# Designing a nanobody against YceI

The target is YceI from Methylobacillus: MKKLSVAMLGMGLLLAQSAGADWTLDNEASVLNFVSIKKNTIGEVHRFSQLTGTISQDGAFKASIKLASVNTNIPTRDERMKTMLFDLANFPQADITGKTINAFKAPAAGEVKTEAVKLQLAINGKTIPLETRLRVAGLGKQGLLVSTIEPLLLDAAALGYGEGIDKLREVAQLPSISTVVPVTFSLVFEHQR

The starting nanobody, numbered sequentially along its chain: EVQLVESGGGLVRAGGSLRLSCAASLRNSDDVILEMGWFRQDPGKEREFVAAIASSGDLTSYPDSVKGRFTISKDNARNAVYLQMNNLKPEDTAVYYCAVHVLPGGSPDEPVYWGQGTQVTVSS

Structure prediction before any mutation:
């Protein structure tokens, strides 16, 4: 009786001390794009190159985007975005948290699933909810590929970027830059066990 | 195509000053310069942003590493930009490249043109 209780406690403590092996984002294999639209008709694809993220076995996930890693392929524009748009001193990163709506079971290698998810995007001191469907594919070594099926459509003005976008518009000598920002991603996660 | 003429580099002792100049010549009168600035690069390192100024308005940008020591200015009539570098440190030693962001007439591309670079060496 006492011996069984001690053994159960000891096993419980050992299990509680084991690192929960989840998935971590492989930055080199992952991409996150956003689109800007100028003059109402010209779309340009941009990206952030410094991403981190985790997925837990219950389908909860986190991702962080270092905004200083913005890449528009125009180096002077990248610097303008960092100095005129992003408030990097106060808000150096965007954070995405989310969880699958239904019970999550990681797909095996070669399997492809659609996961409905609820997301929270924290950016520029604001937090907005999003719902979407993601494609989750099983990779070798229990890895995961997670991608948008439909682009996320962000309202940059509602995020507090309206003034910064107007400054960027003035520098670029444009009549308009859209505040609607489509976002897509294809994220590779490695299993930690 | 845009031609760039850079000048003003050289050797200076720590605490000294240098002034860089860059002038752009546009071949096509429909092309518009949107912004001019400088980047710098040490051998074996990635290129580092130094300063930029918009052609329209007075908006300037600097990284923390040079803020308060470097000042960028422009002369739109000459399509020129100037970098006043004060209180120079050995860490400022690099090749400095003028960068010119252009909006060409009749093209959606917005290329950045680079100068050949000018060496700045700050001795201790």
């Amino acid at each position: 009786m006492k011996k069984l209780s001690v053994a159960m406690l000891g096993m419980g403590l050992l299990l509680a001390q084991s690192a929960g092996a989840d998935w971590t984002l492989d930055n080199e294999a992952s991409v996150l794009n956003f689109v800007s639209i100028k003059k109402n008709t010209i779309g340009e694809v941009h990206r952030f190159s410094q991403l981190t993220g985790t997925i837990s076995q219950d389908g909860a996930f986190k991702a962080s985007i270092k905004l200083a890693s913005v890449n528009t392929n125009i180096p002077t524009r990248d610097e303008r975005m960092k100095t005129m748009l992003f408030d990097l001193a106060n808000f150096p990163q965007a954070d995405i948290t989310g969880k699958t709506i239904n019970a999550f079971k990681a797909p095996a290698a070669g399997e492809v699933k659609t996961e409905a998810v609820k997301l929270q995007l924290a950016i520029n001191g604001k937090t907005i909810p999003l719902e979407t469907r993601l494609r989750v594919a099983g990779l070798g070594k229990q890895g995961l590929l997670v991608s948008t099926i439909e682009p996320l459509l962000l309202d940059a003005a509602a995020l507090g970027y309206g003034e910064g976008i107007d400054k960027l518009r003035e520098v670029a000598q444009l009549p308009s830059i859209s505040t609607v920002v489509p976002v897509t991603f294809s994220l590779v996660f490695e299993h930690q066990r | 195509e845009v031609q760039l003429v850079e000048s003003g580099g050289g050797l200076v002792r720590a605490g000294g000053s240098l002034r860089l100049s860059c002038a752009a010549s546009l071949r096509n009168s429909d092309d518009v310069i949107l912004e001019m600035g400088w980047f710098r690069q040490d051998p074996g390192k990635e290129r580092e942003f130094v300063a930029a100024i918009a052609s329209s308005g007075d908006l300037t940008s600097y990284p923390d590493s040079v803020k308060g020591r470097f000042t960028i200015s422009k002369d739109n009539a000459r399509n020129a930009v100037y970098l006043q570098m004060n209180n120079l440190k050995p860490e400022d030693t690099a090749v400095y490249y003028c960068a010119v962001h252009v909006l060409p007439g009749g093209s959606p591309d917005e290329p950045v043109y680079w100068g050949q670079g000018t060496q700045v060496t700050v001795s201790s």

Every structure and binding outcome here comes from a computer prediction, not from a measurement.

## CDR2 and the target helix around T83

Our first candidate, S55A, is likely to bind less avidly than the starting design. Neither serine nor alanine at this CDR2 position keeps in touch with the target, so the contacts don't explain the loss.

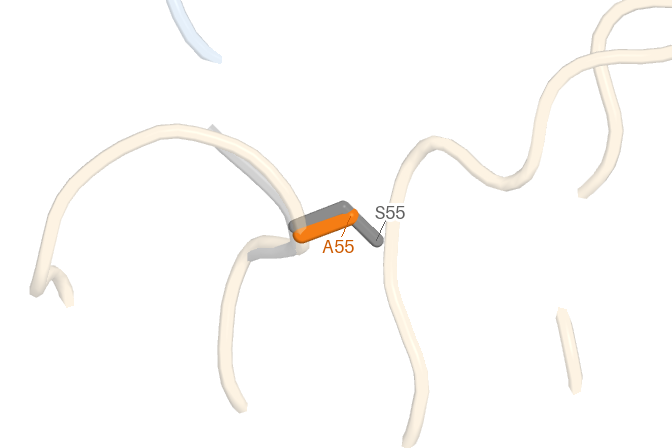
S55A, with no target residue near enough to draw; close-ups show old side chains in gray, new ones in orange and target residues in blue. Dashes in these pictures mark polar contacts in a single prediction; some don't hold up in repeat predictions, and the text doesn't count them.

Now consider S61Y, also in CDR2: predicted binding improves. Serine hydrogen-bonds to target T83. Tyrosine gives up that bond but lies across target E79, R80, T83 and M84, and the broader coverage plausibly pays for the exchange. This becomes the current lead.

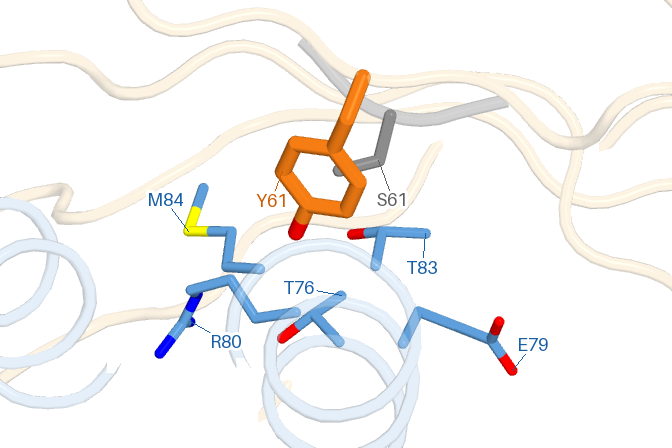
S61Y beside target T76, E79, R80, T83 and M84.

Following Y61R+A99L+L103Y, we expect the binder to hold the target less tightly. Arginine trades the ring's broad contact for a hydrogen bond to target T83. In CDR3, L99 settles against target T76 and Y103 hydrogen-bonds to target K39. The lost coverage may outweigh these gains, but we cannot separate the mutations.

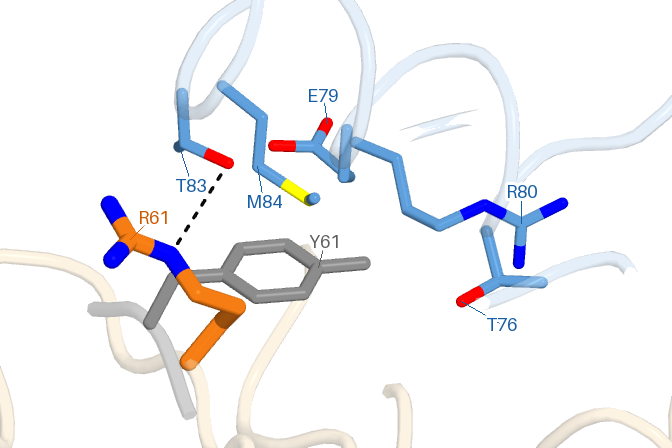
Y61R beside target T76, E79, R80, T83 and M84.

## The loops around target Q173

The V32I+S56G variant is likely to bind far less avidly than the current lead. In the lead, V32 of CDR1 grazes target Q173 and S56 of CDR2 rests against it. The variant cannot be placed reliably on the target. Glycine may loosen CDR2, though either mutation could be responsible.

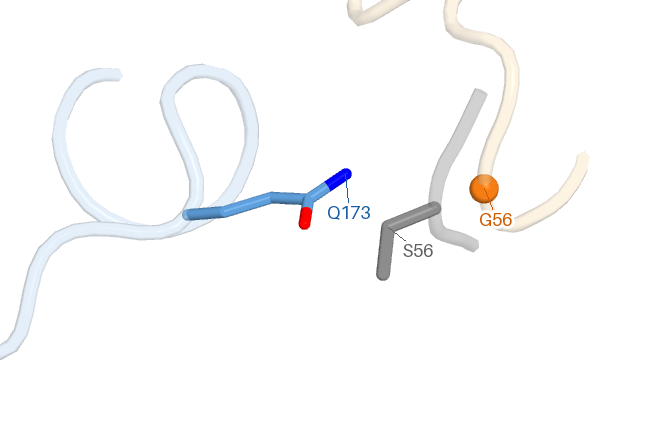
S56G beside target Q173.

Next comes I33L+S56T+L59V, and modelled binding worsens sharply. Binder I33 and S56 originally border target Q173, while L59 in CDR2 meets target M84. The substitutions look conservative, yet each changes side-chain branching, and together they leave no dependable model of the complex.

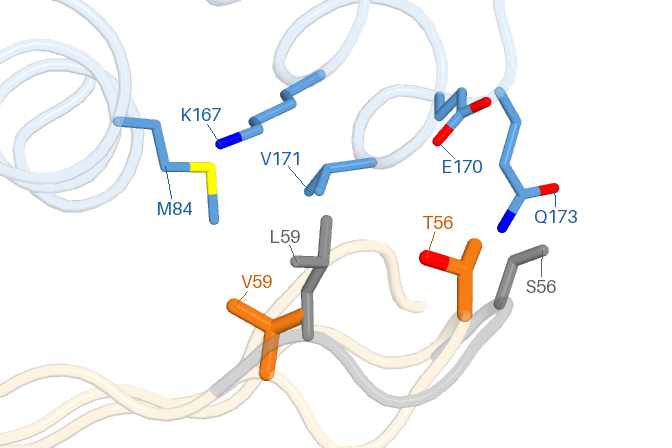
L59V and S56T with target M84, K167, E170, V171 and Q173.

With A99G, the predicted grip is again much weaker. This CDR3 alanine only brushes target T76, yet without its methyl group no convincing binding arrangement emerges. Perhaps it steadies the loop; so slight a contact hardly explains the result.

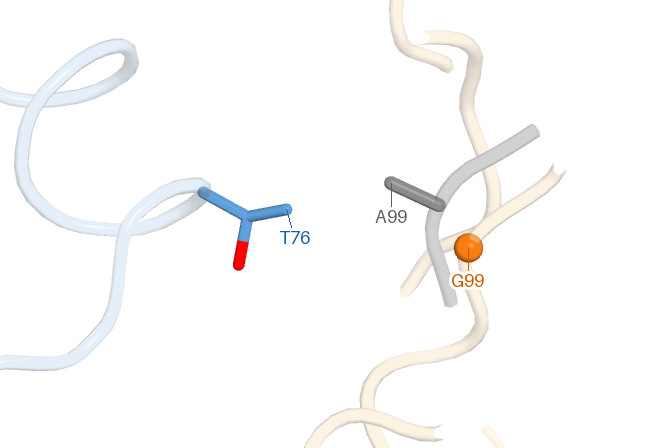
A99G beside target T76.

The L34N+L59E candidate is likely to bind far less avidly than the current lead. L34 in CDR1 normally lies against target A172 and Q173, and L59 against target M84. The variant's position is uncertain, but replacing both leucines with polar residues plausibly removes useful hydrophobic contact.

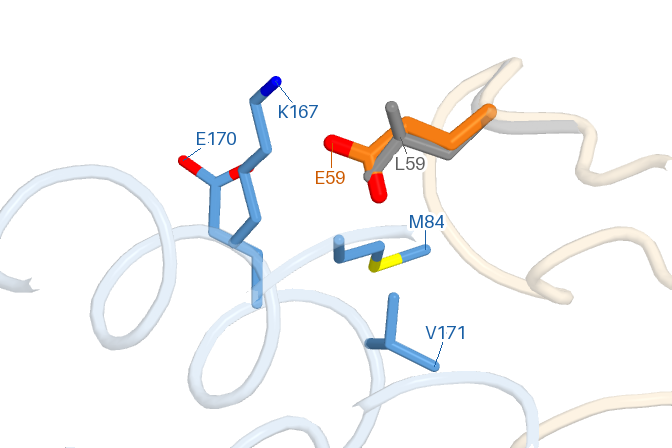
L59E, with the variant overlaid on the earlier design's pose, near target M84, K167, E170 and V171.

Take S56K+L103R: computed binding improves. Lysine keeps the serine's contact with target Q173. In CDR3, where leucine had no lasting contact, arginine hydrogen-bonds to the backbone of target A172 and Q173 and leans on L174. Its long, hydrogen-donating side chain suits exposed backbone carbonyls, although the credit belongs to the pair. Both mutations enter the current lead.

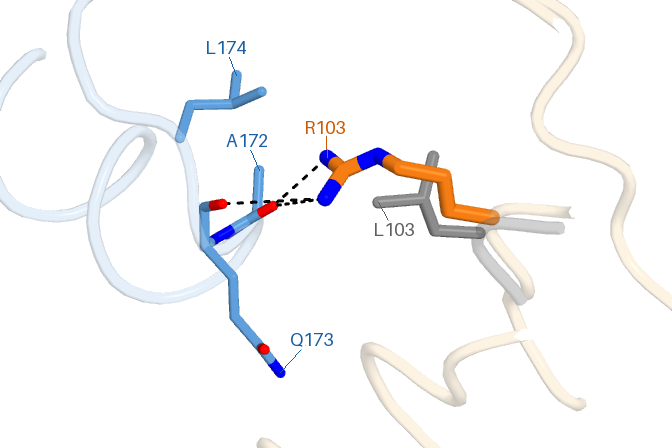
L103R with target A172, Q173 and L174.

Following I33W+L59A+Y61D, the binder is expected to attach far less tightly. Tryptophan, like isoleucine, only skims target Q173. A59 makes a backbone hydrogen bond to target R80 but loses M84, and D61 swaps the ring's coverage for a hydrogen bond to target T83. The new polar contacts apparently fail to compensate for the lost packing.

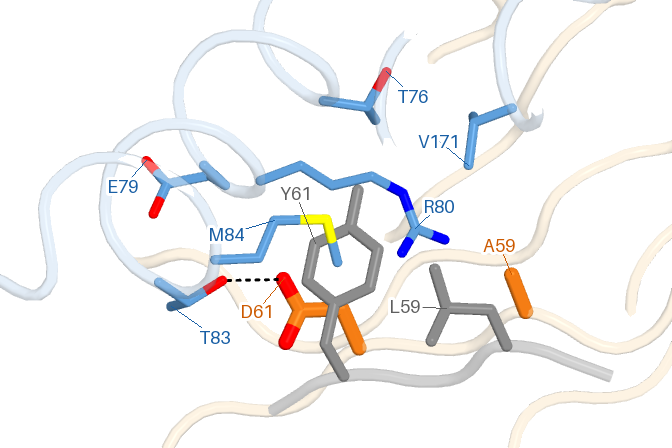
Y61D and L59A with target T76, E79, R80, T83, M84 and V171.

The V32E variant is likely to bind much less avidly than the current lead. Both side chains sit at the fringe of target Q173, so the contacts leave this large effect unexplained.

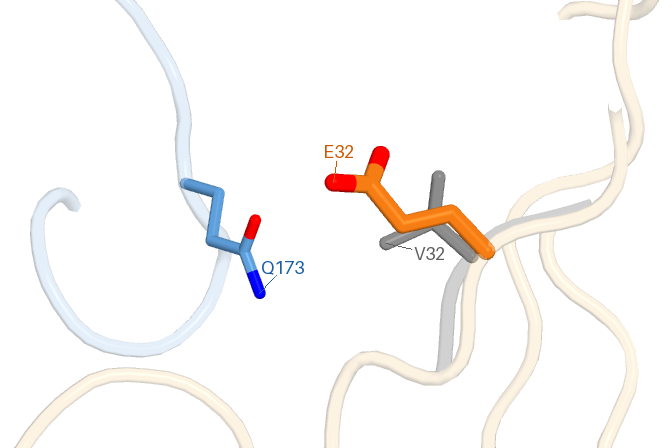
V32E beside target Q173.

Turning to K56F+R103Y, predicted binding worsens greatly. Aromatic rings replace the lysine beside target Q173 and the arginine that bonds to the neighboring target backbone, and the complex can no longer be modelled with confidence. Losing those bonds may matter, as may the ring at 56.

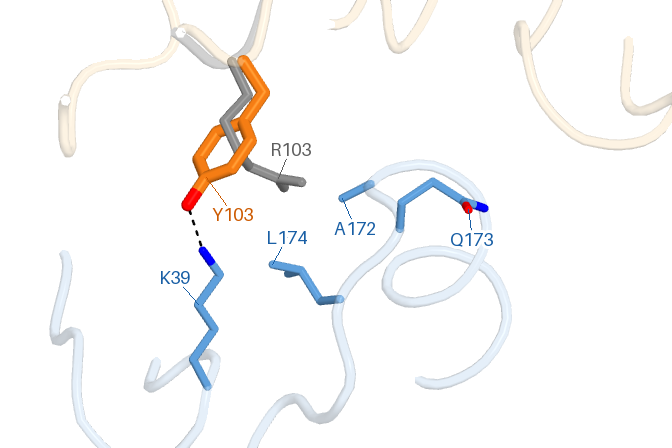
R103Y with target K39, A172, Q173 and L174.

## Target R80, V171 and their neighbors

After E35D in CDR1, the binder is expected to hold the target more tightly. Both acids form a salt bridge with target R80, but the aspartate rests against target V171 rather than along R80. The shorter side chain may fit this space better while preserving the charge pair. It joins the current lead.

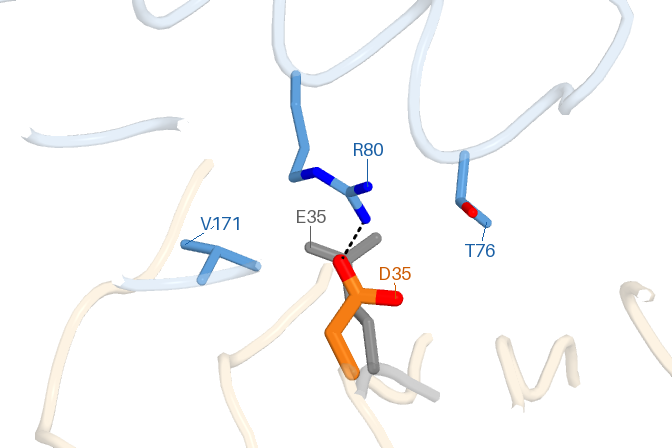
E35D with target T76, R80 and V171.

The K56N variant is likely to bind about as well as the current lead. Asparagine touches target Q173 just as lysine does, suggesting that positive charge is dispensable here. We keep K56.

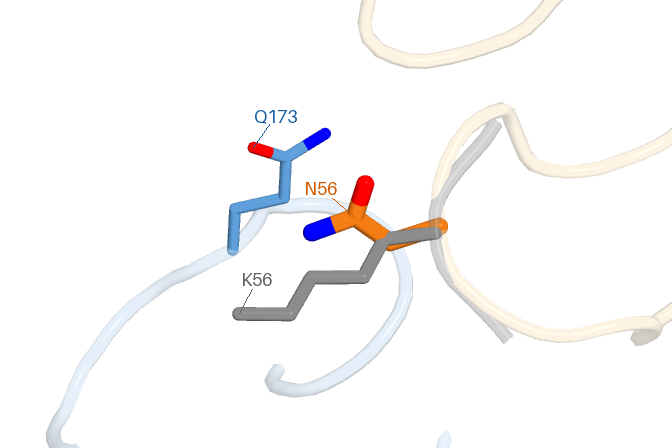
K56N beside target Q173.

For L59K, modelled binding worsens sharply. The leucine nestles among target M84, V171 and K167, whose long stem is also nonpolar. Lysine gives up those contacts and brings its positive charge close to K167. Lost hydrophobic packing and repulsion probably both contribute.

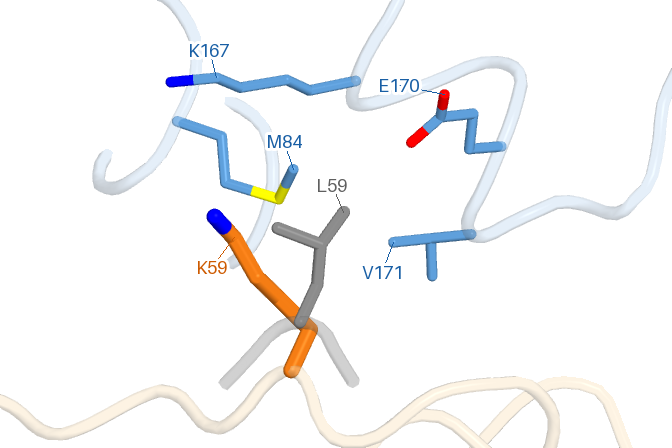
L59K with target M84, K167, E170 and V171.

## The surface around target T76

Following V32T+Y61S+V112E, we predict tighter binding. T32, like valine, just grazes target Q173. S61 surrenders the ring's coverage but hydrogen-bonds to target R80 and T83. In CDR3, V112 touched target P75, whereas E112 lies against target I74 and T76 and hydrogen-bonds to both the backbone and side chain of T76. That polar anchor may offset the missing ring, though no mutation is tested alone. All three go into the current lead.

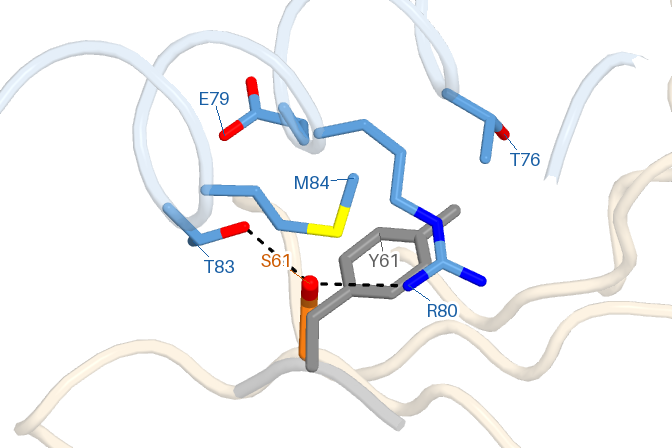
Y61S beside target T76, E79, R80, T83 and M84.

The D35S+I53V+T60A candidate is likely to bind far less avidly than the current lead. S35 reduces the salt bridge with target R80 to a hydrogen bond and loses touch with target T76 and V171. The CDR2 mutations remove only faint contacts with R80, which makes position 35 the main suspect.

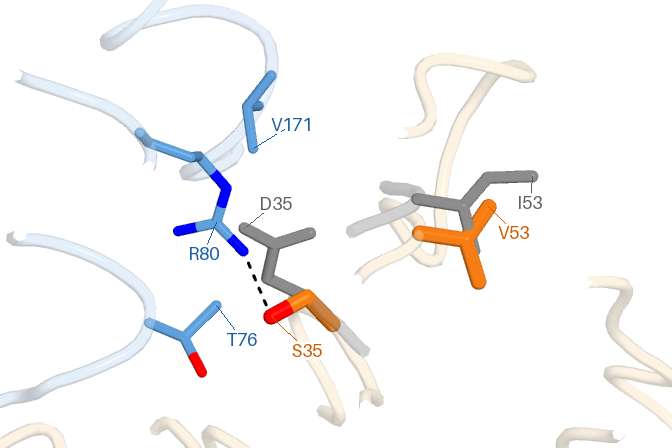
D35S and I53V with target T76, R80 and V171.

Now D35S+K56G: predicted binding again worsens greatly. Serine once more forfeits the salt bridge with target R80, and glycine retains little of the lysine's contact with target Q173. The binder's backbone bonds from I33 to Q173 and L59 to R80 also disappear. The shared D35S strengthens our suspicion without isolating the cause.

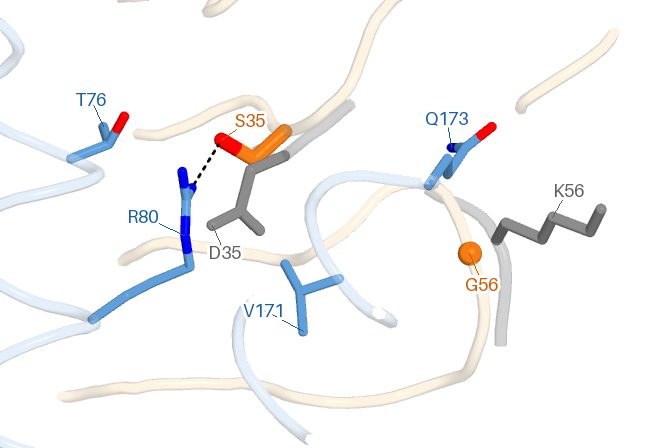
D35S and K56G with target T76, R80, V171 and Q173.

With D31I, the binder is expected to hold the target as tightly as the current lead does. Neither residue at this CDR1 position makes a lasting target contact, consistent with the unchanged outcome. We keep D31.

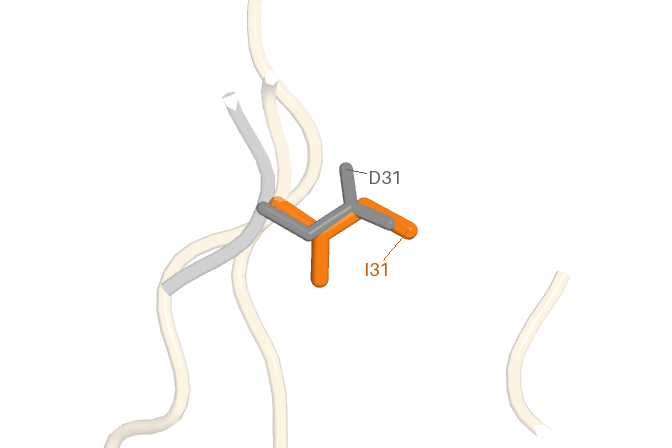
D31I, with no target residue near enough to draw.

## What YceI wants from a binder

The best design overall carries V32T+E35D+S56K+L103R+V112E, with position 61 back at serine. Its interface is modelled confidently, and it is predicted to bind far better than the start.

Its sequence is: EVQLVESGGGLVRAGGSLRLSCAASLRNSDDTILDMGWFRQDPGKEREFVAAIASKGDLTSYPDSVKGRFTISKDNARNAVYLQMNNLKPEDTAVYYCAVHVRPGGSPDEPEYWGQGTQVTVSS

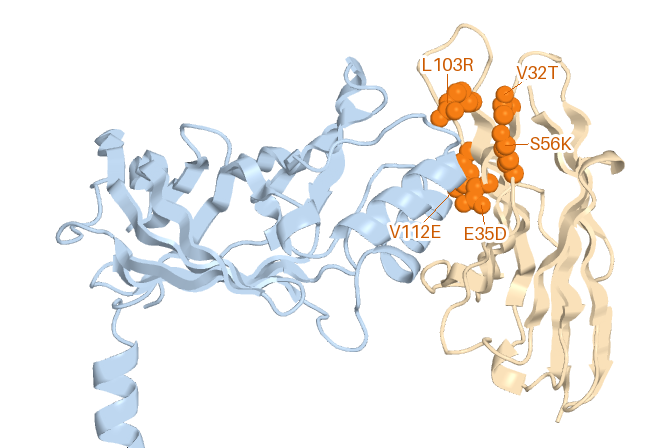
The final complex, with the target in pale blue, the binder in pale orange and side chains that differ from the start as orange spheres.

The predictions favor a short acid at binder position 35 to pair with target R80, and leucine at 59 against target M84, K167 and V171. Binder L34 and A54 add nonpolar contact along target V171 to Q173, while framework F39, F49 and W114 cover target P75, T76 and E79.

Around this core, the favored design has polar anchors: E112 to target T76, E110 to target K38, and R103 to the backbone of target A172, despite the like charge of nearby K38. Position 61 can offer tyrosine's broad contact or, alongside T32 and E112, serine's hydrogen bonds. Position 56 accepts lysine or asparagine beside target Q173.

The predictions most clearly disfavor lysine at binder position 59, glycine at 99, glutamate at 32 and, less severely, alanine at 55. Serine at 35, glycine at 56 and tyrosine at 103 also look risky, though they appear only in combinations. Even positions with little target contact deserve care.